Scientist: The target is a bacterial EVE domain-containing protein.

Target sequence: MTDTTQAYWIVVGSPGNFEKTRELGFTIQGLKSRHRKKAERMKPGDKIVYYITGRKAFAAVSTITSPYFESHDPIWKSADPKKDAEDYPFRVETKLDLALPDAEFIDAEPLARQMEYASKWPAANWTLAFQGNVHEINQSDFALIRAAIDARVATLAG

Starting minibinder: MKLTREEFEEILRLLYEDDIEEFDSVEEYLEFLVKHGDFPSWELAKEQGWTEEDIVKFIEENFN

The two are predicted to dock like this:
């Protein structure tokens, strides 16, 4: 019996890696080599929210459209020099739901204070909640972020 | 600002709980921390005066 409960994922990336994803039209997302078990749990219908390091902000939402697959085609690169070989091999196909222009990304800090997942972390070190590459969050946390993105899109569509 | 010991220990717990799924044992997780050096709390640990050995001991005592 296949688990059909929708899951919600934060994918964390550098501005440069996010731009690679944008250049590909948000059709694919990779996870670092140590995240095979999380990749195995991803399934069509799950959501990705993109958190951008350095910007400390949420930028976009996509929907996963495939199970994970392995590929080593060079797309994303780790900024950590100890991880030169990291090529994000566990990948899923995606389709874009919403993306914000760079100037309009949603500042993550206020939302982190409200999120069940991120509010466990001390306020002075809240960005540790968004370390690494991928985290699972619950539906209510996703809804907080999605509502903020939707509100920003509505003001831009005006 | 310097964290209390209890605050830093809770950060270590949260980091462990976030990542442990990807490893088959506490020993495998500790090998990852030592060998790869991309655990973001290393910088925070240095600020608190914790050594790598202190972190390993804490994880072993609390999760193994």
């Amino acid at each position: 019996m296949t688990d059909t409960t929708q899951a919600y994922w934060i994918v964390v990336g550098s501005p440069g890696n996010f731009e690679k994803t944008r250049e590909l039209g948000f059709t694919i997302q990779g996870l670092k080599s140590r995240h095979r078990k999380k990749a195995e749990r991803m399934k069509p219908g799950d959501k990705i929210v993109y958190y951008i390091t350095g910007r400390k902000a949420f930028a976009a939402v996509s929907t996963i459209t495939s199970p994970y697959f392995e590929s080593h085609d060079p797309i994303w690169k780790s900024a950590d020099p100890k991880k030169d070989a990291e090529d994000y091999p566990f990948r899923v196909e995606t389709k874009l739901d919403l993306a914000l222009p760079d100037a309009e990304f949603i500042d993550a800090e206020p939302l982190a204070r409200q999120m069940e997942y991120a509010s466990k972390w001390p306020a002075a070190n809240w960005t540790l909640a968004f370390q690494g590459n991928v985290h699972e969050i619950n539906q209510s946390d996703f809804a907080l972020i999605r509502a903020a993105i939707d509100a920003r899109v509505a003001t831009l569509a005006g | 600002m310097k964290l209390t010991r209890e605050e830093f220990e809770e950060i270590l717990r949260l980091l462990y709980e976030d990542d442990i799924e990807e490893f088959d044992s506490v020993e495998e997780y500790l090998e990852f921390l030592v060998k790869h050096g991309d655990f973001p709390s290393w910088e925070l640990a240095k600020e608190q005066g914790w050594t790598e050995e202190d972190i390993v001991k804490f994880i072993e005592e609390n999760f193994n």

Every structure and binding effect we discuss is a computed prediction rather than a measurement.

The first mutant makes I11R, L14F and E22P in the binder's first helix. Ile11 rests against target Pro122, Asn125 and Leu128, and Leu14 against target Lys120 and Trp121. Glu22 hydrogen-bonds to the target's His35 and Lys37–Lys38 backbone, and salt-bridges Lys38. Is the predicted effect on affinity positive, negative or null?

Colleague: Strongly negative, most likely, so the starting design remains the running best. No reliable pose emerges. Proline can disrupt a helix and arginine puts charge on a largely nonpolar patch, so either could contribute.

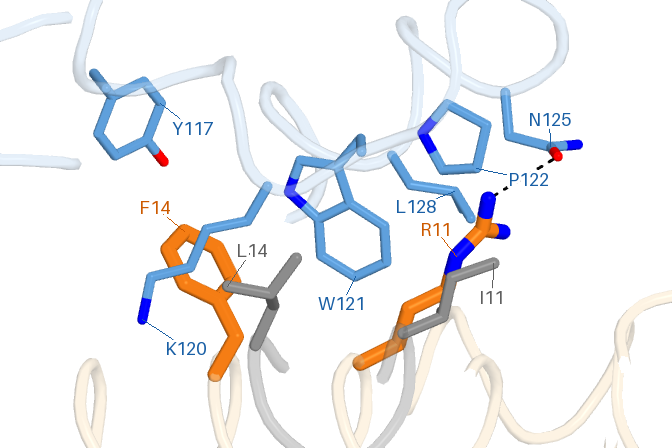
I11R and L14F near target Lys120, Trp121, Pro122 and Leu128, with old side chains gray, new ones orange and target residues blue. Only one of the repeated predictions is pictured each time, with dashes for its possible hydrogen bonds; the text follows the consensus of the predictions, so the two can differ.

Scientist: Next come L14G, D18S and G37E. Along the helix from binder Leu14, Asp18 hydrogen-bonds to target His135 and, through backbone, Lys38. Gly37, in a binder loop, grazes target Lys82. Quick sanity check: gain, loss or wash?

Colleague: A predicted loss. The binder's placement is uncertain, but glycine would give up leucine's packing and may loosen the helix.

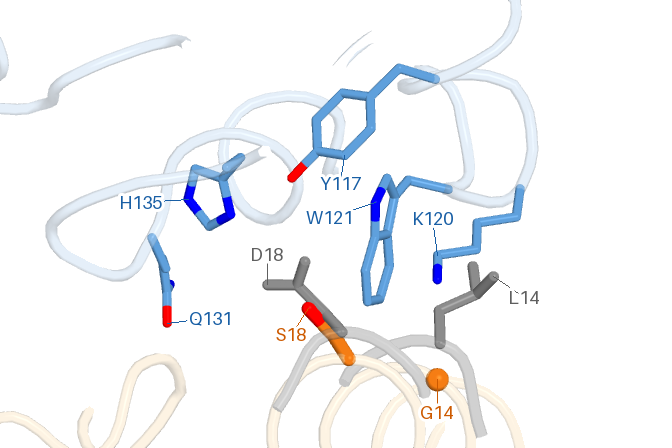
D18S and L14G near target Lys120, Trp121 and His135.

Scientist: Take L14Y, L15V and D19T, all in the first helix. Both leucines lean on target Trp121, and Asp19 forms a salt bridge with target Arg34. Pick the word for predicted binding: stronger or weaker?

Colleague: Weaker, by a lot, with no dependable structure. Reshaping both leucines may spoil the fit against the tryptophan, and threonine cannot replace aspartate's charge.

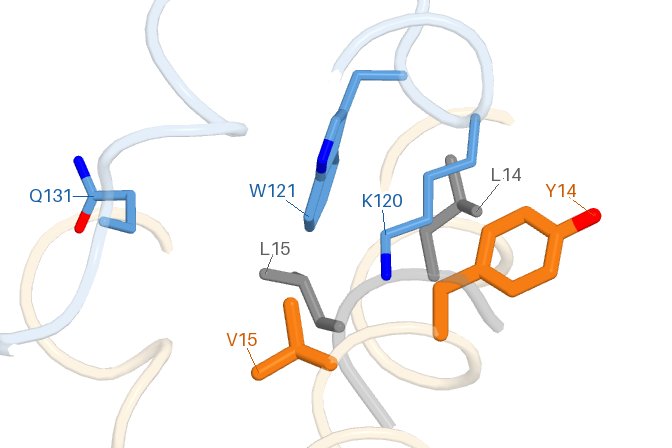
L14Y and L15V beside target Lys120, Trp121 and Gln131.

Scientist: Now F32Y, Q48N and F63L. Phe32, in the binder's second helix, lies against target Arg34, while binder Gln48 and Phe63 make no lasting contact. True or false: this mutant is predicted to bind less tightly than the running best.

Colleague: False; predicted binding is roughly equal, and the changes aren't kept. Tyr32 lies against the same arginine, so the added hydroxyl seems to matter little.

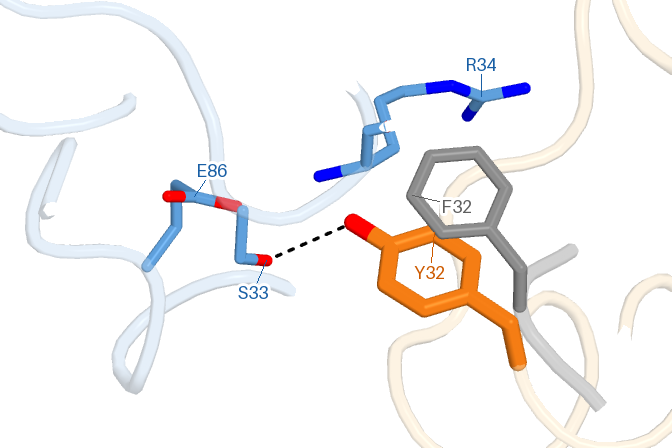
F32Y near target Ser33, Arg34 and Glu86, with the old binder laid onto the new pose.

Scientist: I11A and L14F alter the binder's contacts around target Trp121 and Pro122. They come with P40W, at a loop proline touching target Leu128 and Gln131. How do you rate them for affinity: positive, negative or null?

Colleague: Negative, by the prediction, and the pose is unresolved. Alanine may leave a gap, while the larger rings may crowd their sites.

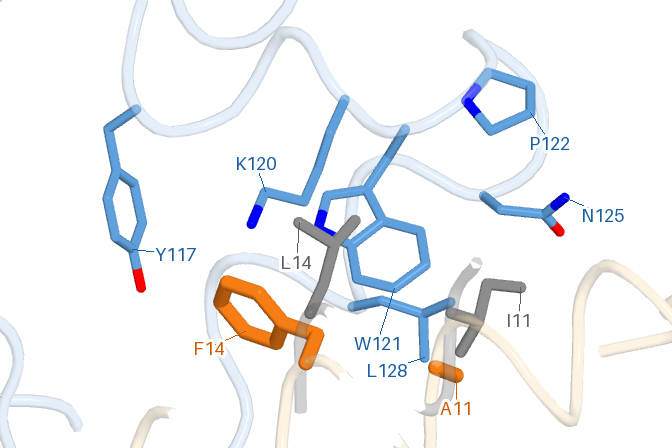
L14F and I11A near target Trp121, Pro122, Asn125 and Leu128.

Scientist: Consider E22D, D24E and N62H. Binder Glu22 holds target His35, Lys37 and Lys38, and Asp24, in the following loop, pairs with that Lys37. Binder Asn62 has no steady partner on the target. Gain, loss or wash?

Colleague: A computed wash, so nothing carries forward. Asp22 still hydrogen-bonds to target His35 and forms salt bridges with Arg34 and Lys38, while binder Glu24 keeps its lysine partner. This basic patch apparently accepts either length of acid.

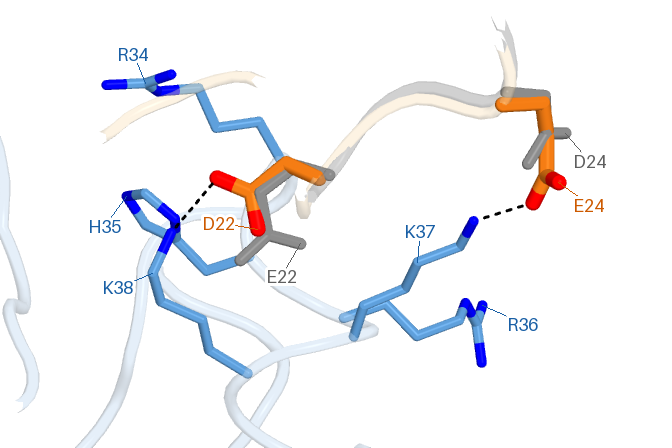
E22D and D24E facing target Arg34, His35, Lys37 and Lys38.

Scientist: E22Y replaces that same glutamate, alongside D38E and P40H. Binder loop residue Asp38 touches target Lys83 and sits near the like-charged Asp80; binder Pro40 meets target Leu128 and Gln131. Is modelled binding stronger or weaker?

Colleague: Much weaker, with no trustworthy pose. Losing the acid at 22 may contribute, but I can't separate that from the loop changes.

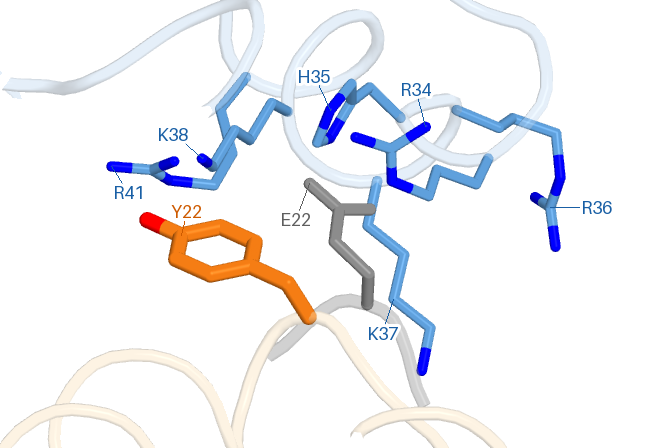
E22Y near target His35, Lys37, Lys38 and Arg41.

Scientist: Then E21N, F23Y and L44T. Binder Glu21 pairs with target Arg41, and binder Phe23 brushes target Lys37. Leu44, in the binder's third helix, just reaches target Asn125 and Leu128. True or false: expected binding is looser than the running best's.

Colleague: True, it's expected to bind less tightly. Asparagine gives up a charge pair, but with the pose unsettled, the cause stays open.

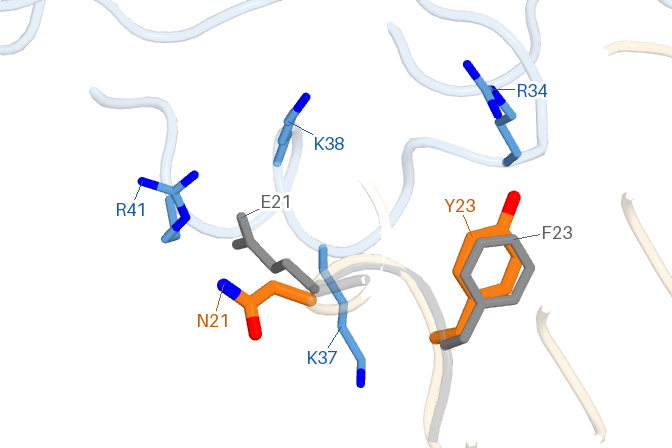
E21N and F23Y near target Lys37, Lys38 and Arg41.

Scientist: I11Y, E21I and E22V replace the isoleucine against target Pro122 and the glutamates paired with target Arg41 and Lys38. Rate the predicted effect: positive, negative or null?

Colleague: Most likely negative, and heavily so. No clear bound arrangement appears. Two greasy side chains probably suit the basic patch poorly, and tyrosine may be too bulky at 11.

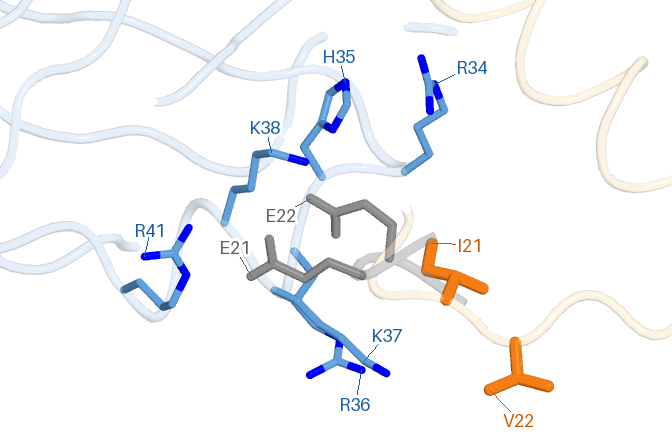
E22V and E21I near target His35, Lys38 and Arg41, with the mutant laid onto the earlier design's pose.

Scientist: What about E22W, F32D and P40H? The old residues contact the target at His35, Lys37 and Lys38; at Arg34; and at Leu128 and Gln131, respectively. Quick check: gain, loss or wash?

Colleague: A predicted wash, and the running best stays. Trp22 lies against target Lys37, Lys38 and Arg41. Asp32 gains a salt bridge to target Arg34, which binder His36 now touches too, while His40 only skims the target. These new contacts may offset the lost glutamate, so an acid at 22 isn't indispensable.

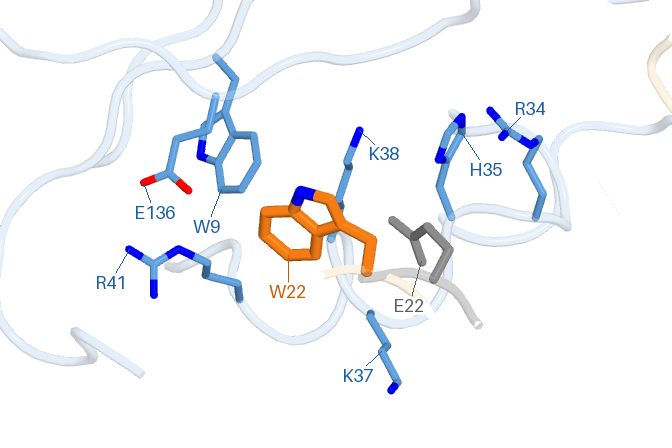
E22W beside target Lys37, Lys38 and Arg41.

Scientist: Next are D18H, E21D and D24K. These three binder acids engage target His135 and Lys38, Arg41, and Lys37, in that order. Which word fits predicted binding, stronger or weaker?

Colleague: Weaker. There's no firm pose to inspect, but Lys24 would face target Lys37, plausibly turning attraction into repulsion.

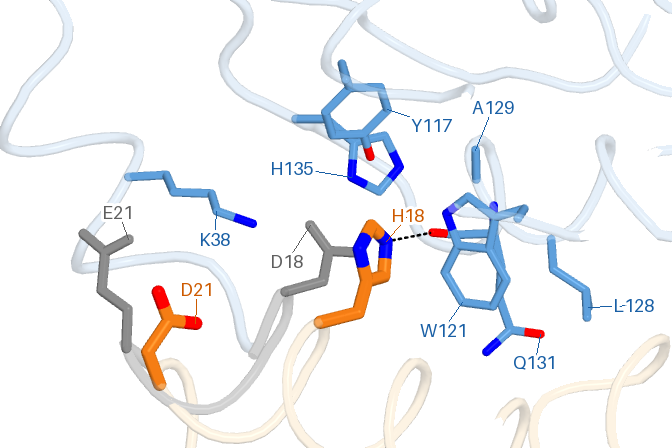
D18H and E21D near target Lys38, Trp121 and His135.

Scientist: F32Y returns with D54E and F63L. Binder Phe32 touches target Arg34; neither Asp54, in the binder's fourth helix, nor Phe63 holds a steady contact. True or false: predicted binding is less tight than the running best's.

Colleague: False; it's predicted to be about level, so the changes are dropped. Tyr32 again rests on the arginine, apparently standing in for phenylalanine, and the other two remain unengaged.

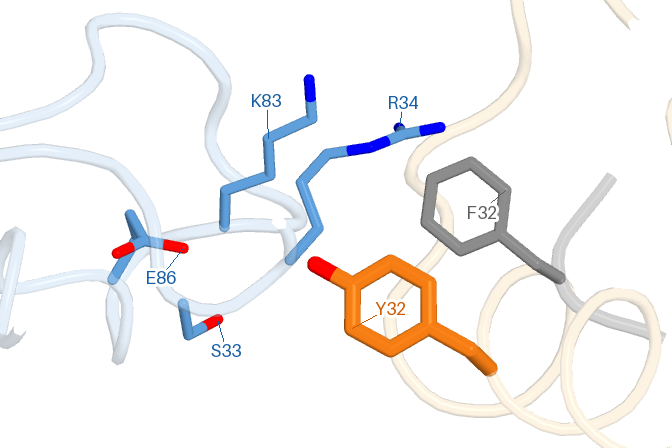
F32Y near target Ser33, Arg34, Lys83 and Glu86.

Scientist: Now L3Y, S41G and D54E. Leu3, in the binder's opening loop, grazes target Asn125. Binder loop residue Ser41, like Asp54, has no regular target contact. Positive, negative or null for affinity?

Colleague: Strongly positive, the prediction says, and this becomes the running best. Tyr3 rests on target Pro122 and Asn125 and hydrogen-bonds to the latter. Gly41 makes a backbone hydrogen bond to target Gln131. Binder Phe23 gains one to target Lys37, and binder Leu44 settles against target Asn125. Tyrosine offers both a broad ring and a polar group, and glycine may let the loop approach more closely. Neither is isolated, so the credit can't be divided.

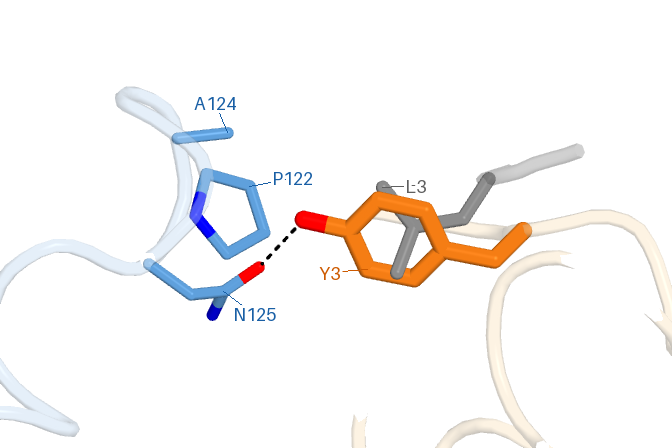
L3Y beside target Pro122, Ala124 and Asn125.

Scientist: On that design come I11W, E22R and L44Y. Ile11 touches target Pro122, Glu22 holds the target's basic patch around His35 and Lys38, and Leu44 meets target Asn125 and Leu128. Gain, loss or wash?

Colleague: A large predicted loss, without a convincing pose. Arginine brings positive charge to an already positive patch, and tryptophan may overfill the space at 11.

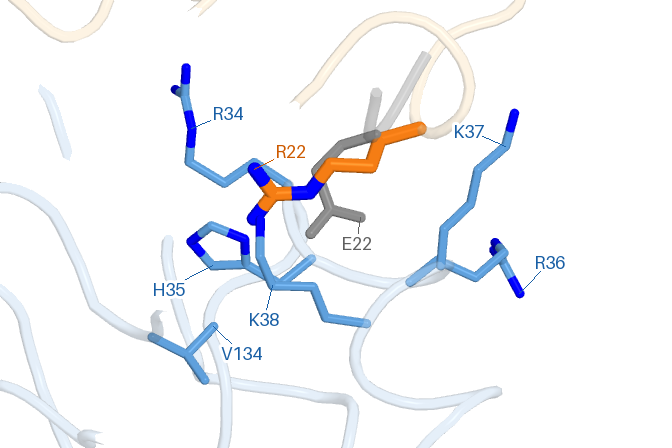
E22R near target Arg34, His35, Lys37 and Lys38, with the mutant laid onto the earlier design's pose.

Scientist: Take E21K, L44F and F58W. In the running best, Glu21 pairs with target Lys38, Leu44 sits against target Asn125 and Leu128, and binder Phe58 has no lasting contact. Stronger or weaker?

Colleague: Stronger, as modelled, and all three join the running best. Phe44 keeps leucine's partners, perhaps covering them more fully. Lys21 only brushes target Lys37, but binder Asp18 switches its salt bridge from target Lys120 to Lys38, which may cushion the charge reversal. Trp58 stays unengaged, and binder Met1 loses contact with target Ala124. The contacts don't single out a cause.

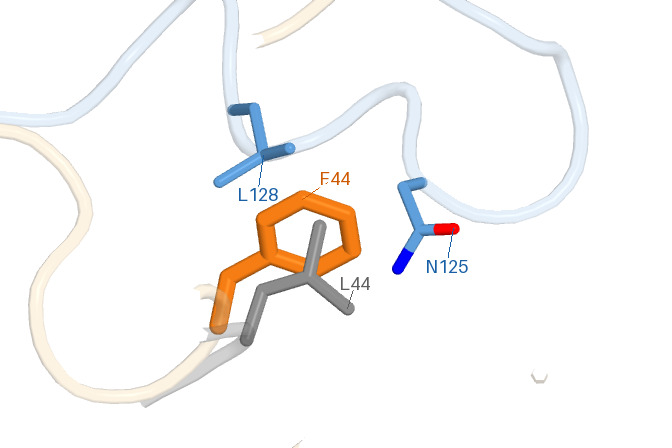
L44F beside target Asn125 and Leu128.

Scientist: Next, D19E, E22R and F32V. Binder Asp19 and Phe32 both contact target Arg34, and Glu22 still holds target His35, Lys37 and Lys38. True or false: the mutant is predicted to bind less tightly than the running best.

Colleague: True, and by a wide margin. Glu19 and Val32 keep their arginine contacts. Arg22 touches target Lys37 and pairs with Glu136, but loses the glutamate's hydrogen bonds and sits near the positive target Arg41. Binder Phe23 and His36 gain some packing, while Asp24 loses its salt bridge and Leu15 and Phe44 lose contacts. The charge reversal probably unsettles the wider interface.

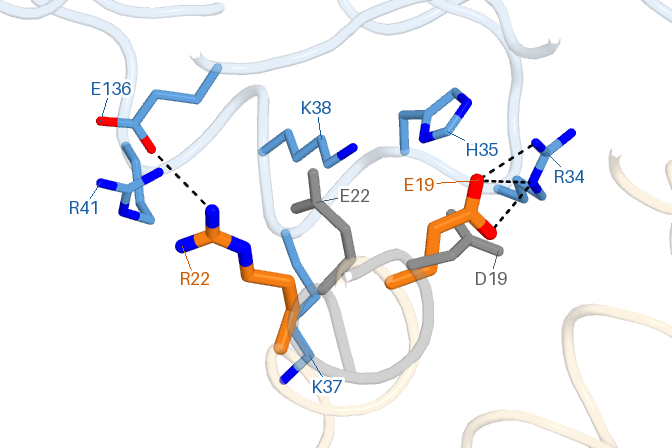
E22R and D19E near target Arg34, Lys37, Arg41 and Glu136, with the old binder laid onto the new pose.

Scientist: Consider D38V, G41H and F44Q. Binder Asp38 now forms salt bridges with target Arg34 and Lys83. Gly41 bonds to target Gln131, and Phe44 covers target Asn125 and Leu128. Rate the predicted effect: positive, negative or null?

Colleague: Very negative, most likely. The bound geometry is uncertain, but valine can't form salt bridges, histidine may crowd the loop, and glutamine offers less nonpolar surface.

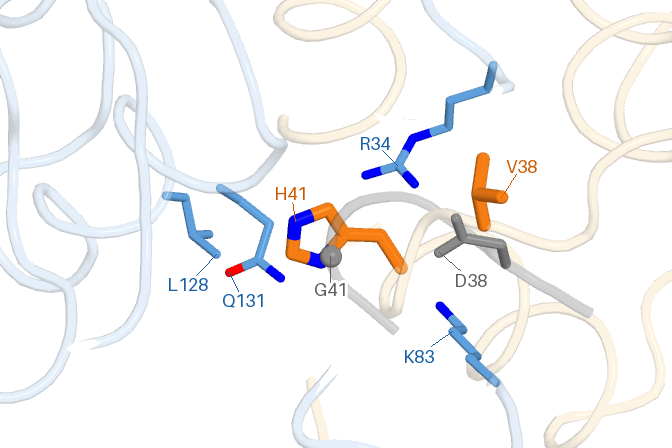
D38V and G41H near target Arg34, Lys83, Leu128 and Gln131.

Scientist: E22Y, D24E and D38M change the binder acids paired with target Lys38, with Lys37, and with Arg34 and Lys83, respectively. Sanity check: gain, loss or wash?

Colleague: A steep predicted loss, with no reliable pose. D24E is tolerated in an earlier mutant, so removing two acids from a basic surface is the likelier explanation.

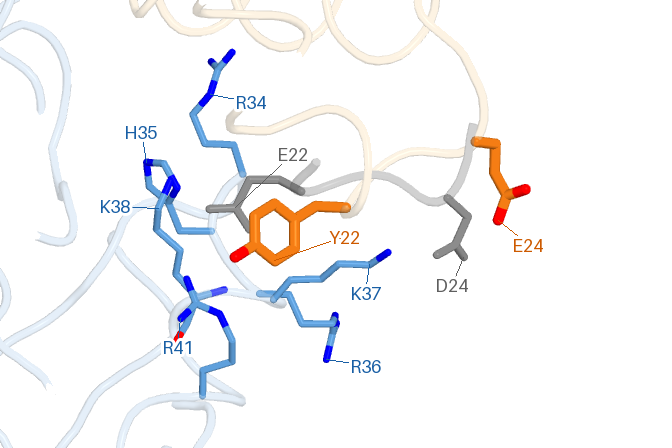
E22Y and D24E near target His35, Lys37 and Lys38, with the mutant laid onto the earlier design's pose.

Scientist: Which design is best overall?

Colleague: The one carrying L3Y, E21K, S41G, L44F, D54E and F58W. It's predicted to bind far better than the start, with a confidently modelled interface.

Final sequence: MKYTREEFEEILRLLYEDDIKEFDSVEEYLEFLVKHGDFPGWEFAKEQGWTEEEIVKWIEENFN

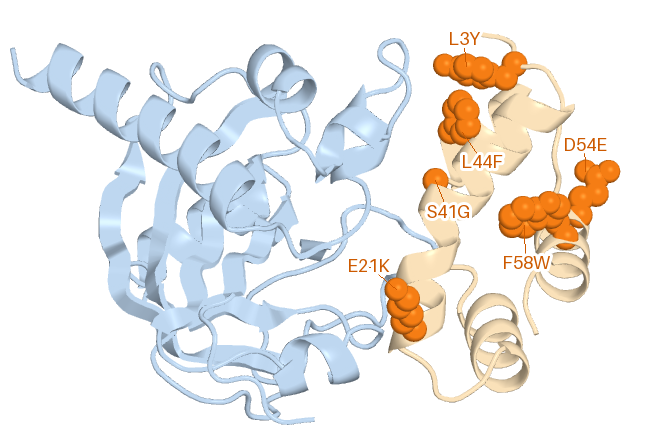
The final complex, with the target pale blue, the binder pale orange and side chains that differ from the start as orange spheres.

Scientist: So what does this target want from a binder?

Colleague: The predictions favor acids at binder positions 18, 19, 22, 24, 38 and 52, facing target Arg34, Lys37, Lys38, Lys82 and Lys83. Position 21 can do without one. They also favor medium aliphatic side chains at binder 11, 14 and 15 against the target's Lys120–Pro122 stretch, while phenylalanine or tyrosine serves at binder 32. Aromatic rings at binder 3 and 44, around target Asn125, and glycine at 41, by target Gln131, are favored too, though each arrives with other changes.

They disfavor mutants that resize the aliphatic trio, put arginine at 22, or strip acids from the basic patch without compensating contacts.